The target is the gamma subunit of sarcosine oxidase from Rhodobacterales, or possibly one domain of it. Its site spans strands and loops, mixing arginines and acidic residues with hydrophobic patches.

Target sequence: MAEAVSALWGREDGARVQVRDGGLRGMVTIRADLSDEAVQRTVGEVAGVHLPERGRASMKGERALLWMSPDELLLVAPYGAGGGLVSALGEKLEGVHHLAADVSDARAVIEVEGPGVRDVLAKLAPVDLSRGAFPVGAFRRTRLGQVAAAFWLETDERAQVICFRSVAEYVFGLLAASAKDGEVGFYG

Starting minibinder, 87 residues: SSLKEELAELIEEAFVAIFGDGISNEELESLFGSAETLYIIYMKEGDRSILEEAYEYMKELYEKLKEQGKVTDELEAAYEAFEELMQ

Every structure here, and every gain, loss or tie, is a computed estimate rather than a measurement. Each round mutates the parent sequence, the best binder so far.

## Round 1: K44S

Is the K44S variant worse at binding than the parent sequence? Yes, it is predicted to be worse. Binder Lys44, in helix 2, only grazes target Asp102, and serine has no lasting contact. A long, positive side chain may suit that acidic neighbour.

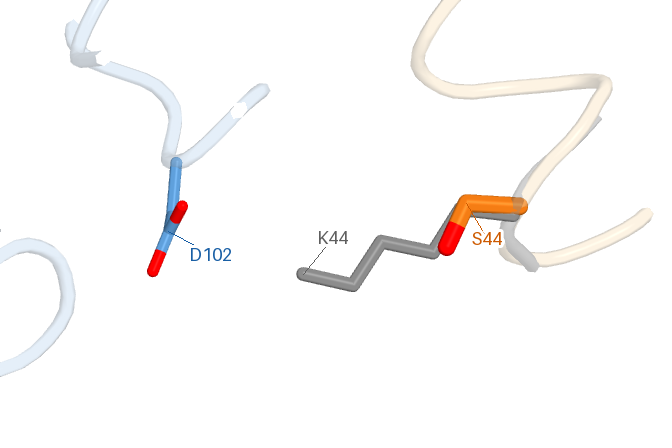
K44S beside target Asp102, with the old side chain gray, the new one orange and target residues blue. Here and below, any dashes link polar atoms that lie close in one sampled model; some don't hold up in repeat predictions, and the text doesn't count them.

## Round 2: E26I

Would E26I make a stronger or weaker binder? Weaker, by prediction. In helix 2, isoleucine still rests against target Pro70 but loses glutamate's salt bridge to target Arg54, and the binder shifts. The charge pair probably helps position it.

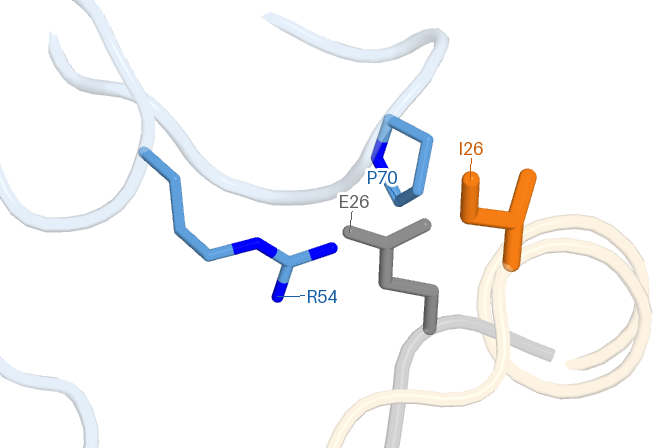
E26I with target Arg54 and Pro70.

## Round 3: E12Q

Should we prioritize E12Q? Yes, predicted binding rises. Both side chains hydrogen-bond from helix 1 to the backbone of target Ala148, so that bond needs no charge. No new contact explains the gain. E12Q joins the parent sequence.

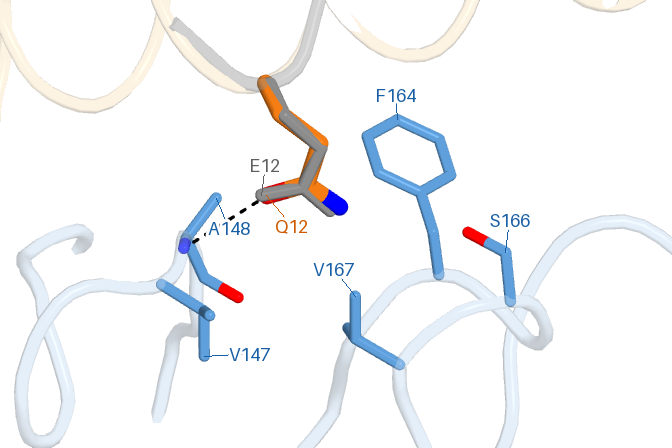
E12Q with target Ala148, Phe164 and Ser166.

## Round 4: E29D and S30V

If we can afford only improvements, does E29D with S30V qualify? It doesn't; modelled binding falls sharply. In helix 2, the shorter Asp29 loses a salt bridge to target Arg54 and contact with target Trp67. Binder Val30 replaces a hydrogen bond to target Asp71 with nonpolar contact. Either could hurt.

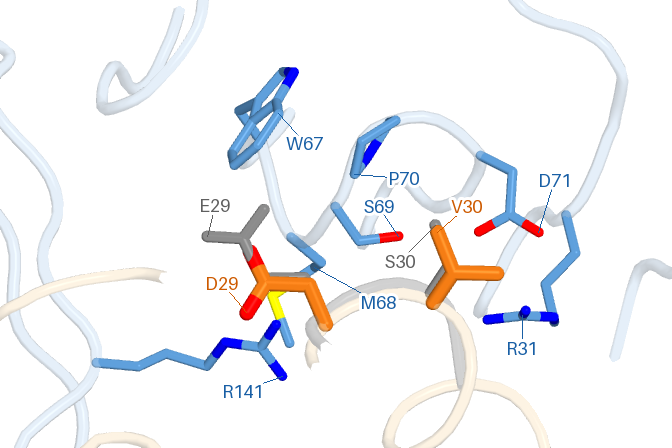
E29D and S30V with target Trp67, Ser69 and Asp71.

## Round 5: G33S

Would G33S strengthen the grip? No, the predicted grip weakens. This helix 2 glycine only skims target Arg31 and Glu72, whereas serine hydrogen-bonds to Glu72. However, binder Phe15, Val16 and Glu29 each lose some packing, which may outweigh the new bond.

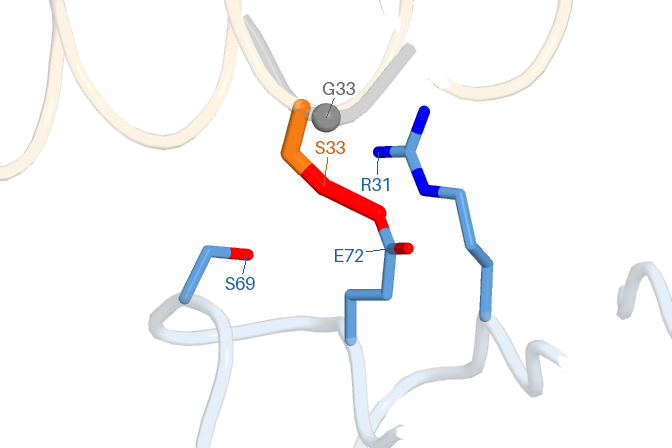
G33S with target Arg31, Ser69 and Glu72.

## Round 6: G20A and E29R

Is G20A with E29R worse than the parent sequence? Yes, far worse in the prediction. The binder's loop loses the backbone hydrogen bond from Gly20 to target Thr142. Binder Arg29 bonds to the backbone of target Met68 but cannot form the salt bridge with target Arg54. The two effects cannot be separated here.

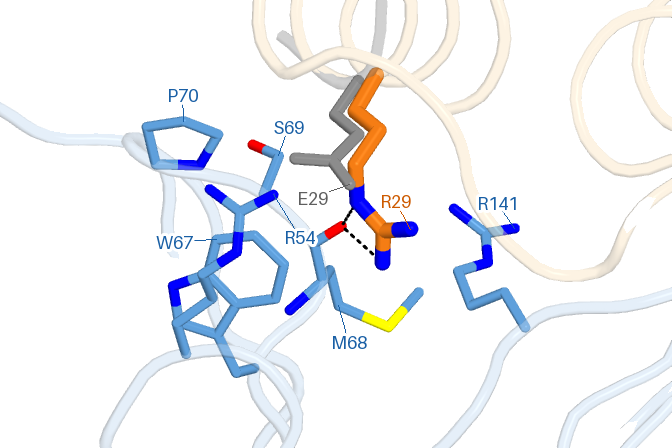
E29R with target Arg54, Trp67 and Met68.

## Round 7: Y39V

With Y39V, would you expect a stronger or weaker binder? Much weaker, as computed. Tyr39 in helix 2 lies against target Phe164, while valine makes no stable contact. Losing the aromatic ring is a likely cause, though binder Glu29 also loses its salt bridge.

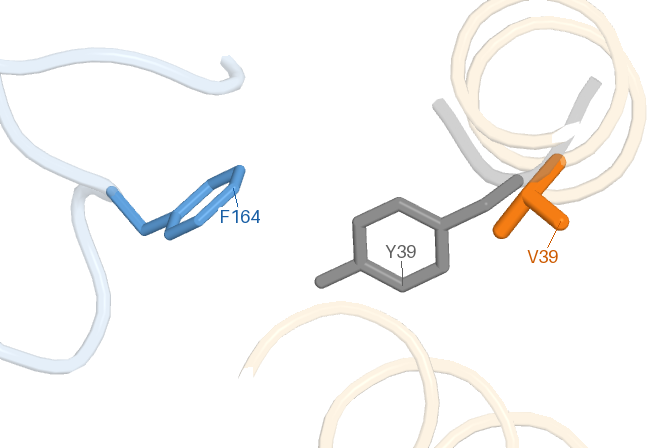
Y39V with target Phe164.

## Round 8: E29D

Does E29D alone deserve priority? No, predicted binding drops steeply, even without S30V. Aspartate keeps the charge but pairs with target Arg141 instead of Arg54, and leaves target Trp67. In this parent sequence, glutamate's extra reach appears to matter.

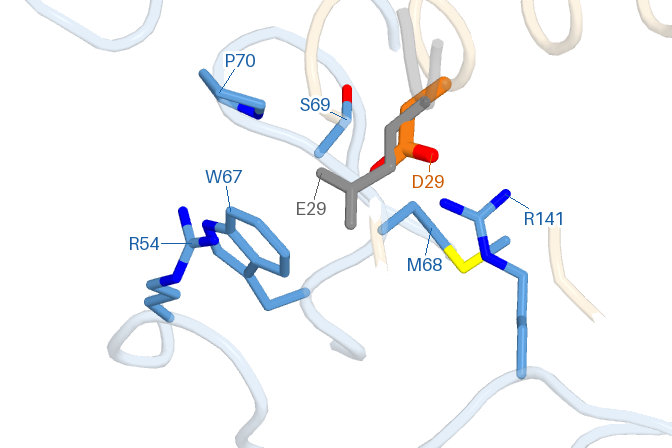
E29D with target Arg54, Trp67 and Arg141.

## Round 9: Y39W and K44R

On a budget reserved for gains, does Y39W with K44R qualify? It doesn't; computed binding is flat. Binder Trp39 keeps an aromatic ring against target Phe164, and binder Arg44 stays positive while hydrogen-bonding to the backbone of target Asp102. Conserved chemistry may explain the tie, and neither mutation is kept.

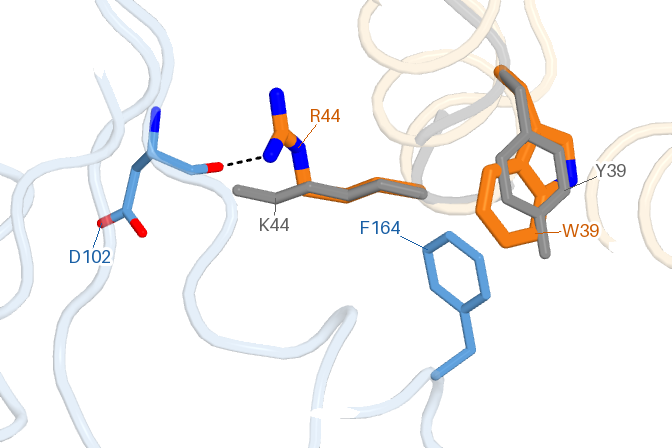
Y39W and K44R with target Asp102 and Phe164.

## Round 10: G22A

Would G22A tighten the binder's hold? No, the modelled hold is far weaker. This loop glycine only brushes target Val127 and Arg140 through Thr142, and alanine brushes target Pro126 instead. Yet binder Glu29 loses its contacts with target Arg54, Trp67 and Ser69. Perhaps glycine permits a loop shape that seats helix 2.

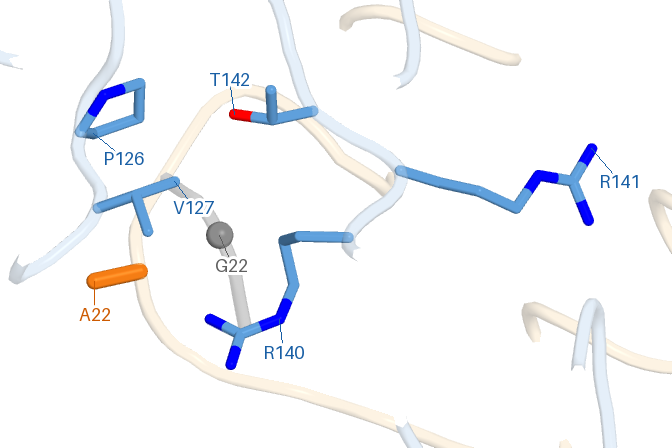
G22A with target Pro126, Val127 and Arg141.

## Round 11: I40F

Does I40F bind worse than the parent sequence? No, they are predicted to be comparable. From helix 2, phenylalanine covers target Val103, Ala106 and Phe164 as isoleucine does, and also reaches Arg107. Losses elsewhere, including binder Glu26's salt bridge, may offset that. Ile40 stays.

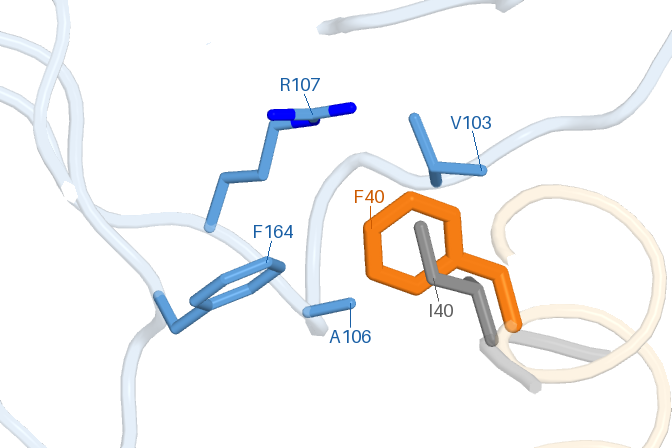
I40F with target Val103, Ala106, Arg107 and Phe164.

## Round 12: F15L and E29K

Would you call F15L with E29K stronger or weaker? Far weaker, by prediction. Phe15 in helix 1 normally nestles against target Arg141, Thr142, Ala148 and Ala149, and Lys29 reverses the binder charge facing target Arg54. Lost packing and repulsion are both plausible, but this variant cannot be placed reliably enough to read its contacts.

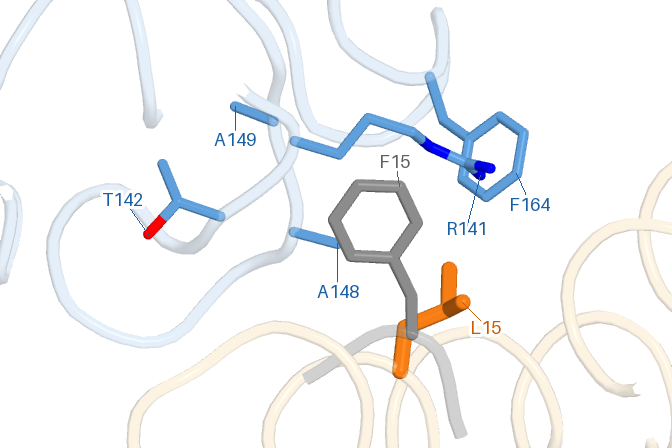
F15L with target Arg141, Thr142 and Ala148.

## Round 13: S24E and G33S

Should S24E with G33S move up our list? Yes, expected binding rises. Binder Ser33 again hydrogen-bonds to target Glu72, while loop position 24 trades a backbone hydrogen bond to target Arg54 for packing against it.

Since G33S alone hurts the same parent sequence, Glu24 makes the difference here, perhaps through attraction to that arginine, though no salt bridge appears and S24E is untested alone. Both mutations carry forward.

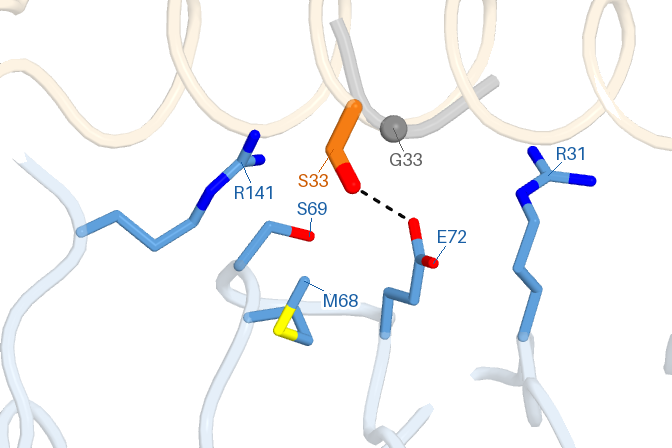
G33S with target Arg31, Ser69 and Glu72.

## Round 14: G20Y and Y57D

If we fund only improvements, does G20Y with Y57D qualify? It doesn't; predicted binding plunges. Binder Tyr20 leans on target Arg143 but loses the backbone bond to target Thr142. In helix 3, the short Asp57 loses tyrosine's hydrogen bond to target Arg31. Either loss could be responsible.

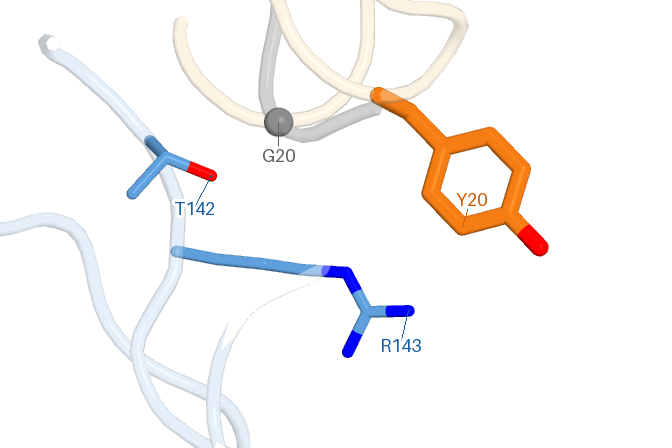
G20Y with target Thr142 and Arg143.

## Round 15: F15Y

Would F15Y strengthen the grip? No, modelled binding stays roughly where it is. Tyrosine preserves the ring's packing and adds a hydrogen bond to the backbone of target Arg141. Binder Gln12 meanwhile loses its bond to target Ser166, possibly cancelling the benefit. Phe15 remains.

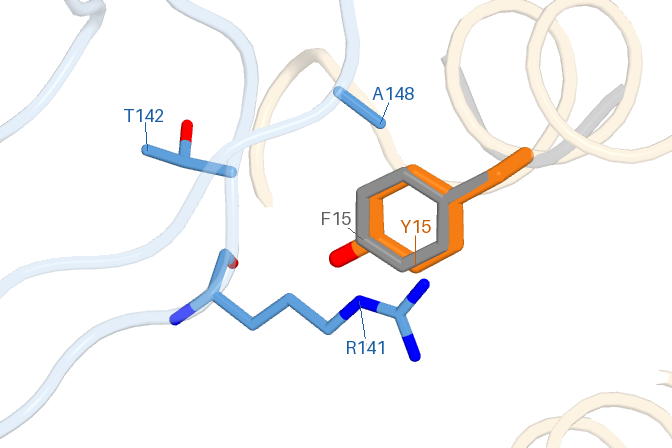
F15Y with target Arg141, Thr142 and Ala148.

## Round 16: E29S and I40V

Is E29S with I40V worse than the parent sequence? No, the predictions are comparable, and neither mutation is adopted. Binder Val40 still meets target Val103 and Phe164. Binder Ser29 gives up the salt bridge to target Arg54, but binder Glu26 gains packing there and may compensate. Glu29 is therefore replaceable in this setting.

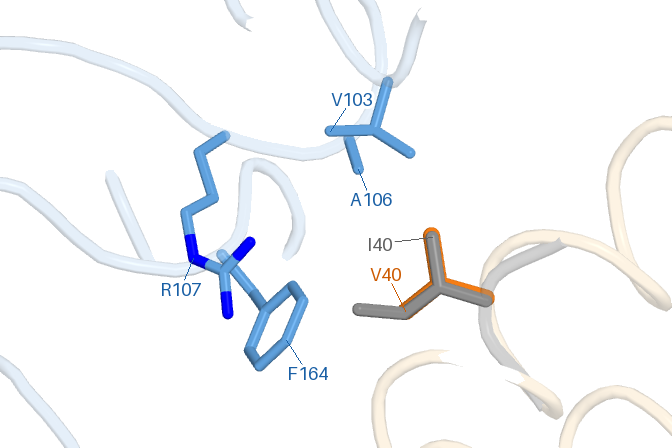
I40V with target Val103 and Phe164.

## Round 17: S34V and I41V

Would S34V with I41V give a stronger or weaker binder? A much weaker one, as computed. In helix 2, Val34 touches target Arg31 but lacks serine's hydrogen-bonding hydroxyl. The shortened Val41 loses target Leu99 and scarcely reaches target Ala101. Both changes may contribute.

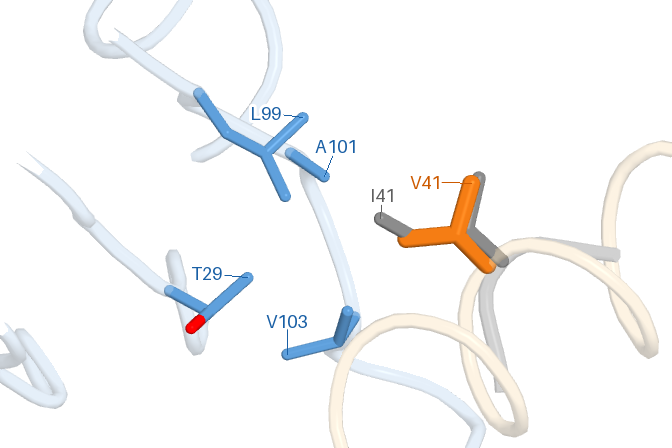
I41V with target Leu99 and Ala101.

## What the target wants

The best design carries E12Q, S24E and G33S, and is predicted to bind far better than the start.

Final sequence: SSLKEELAELIQEAFVAIFGDGIENEELESLFSSAETLYIIYMKEGDRSILEEAYEYMKELYEKLKEQGKVTDELEAAYEAFEELMQ

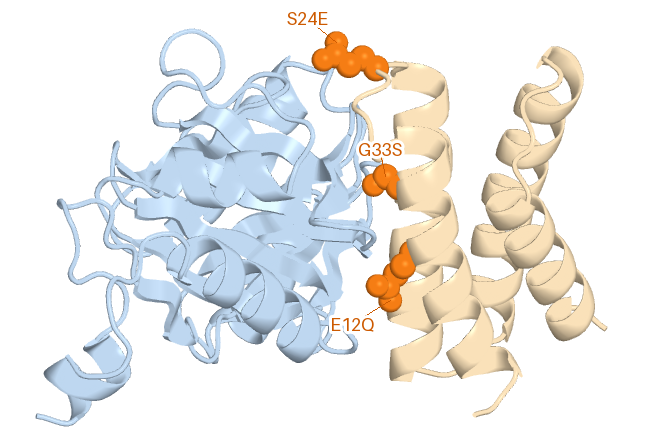
The final complex, with the target pale blue, the binder pale orange and side chains that differ from the start as orange spheres.

The predictions favor acidic binder residues around target Arg54, with glutamates at 24, 26 and 29. Along helix 2, they favor small hydroxyl groups: Ser30 for target Asp71, Ser34 for target Arg31, and Ser33 and Thr37 for target Glu72, although Ser33 is favored only alongside Glu24. Neutral glutamine is preferred to glutamate at binder position 12, and binder Tyr57 offers another hydrogen bond to target Arg31.

For packing, the favored binders have aromatic rings at 15 and 39, a hydrophobic residue of adaptable size at 40, and Ile41 against target Leu99 and Ala101. A long, positive side chain at 44 suits target Asp102.

The predictions argue against Ala22, Ile26, Asp29, Val39 and Ser44 in the binder. Replacing Gly20, putting a positive charge at 29, or using valine at 30, 34 or 41 also looks risky, though that evidence comes only from paired mutations.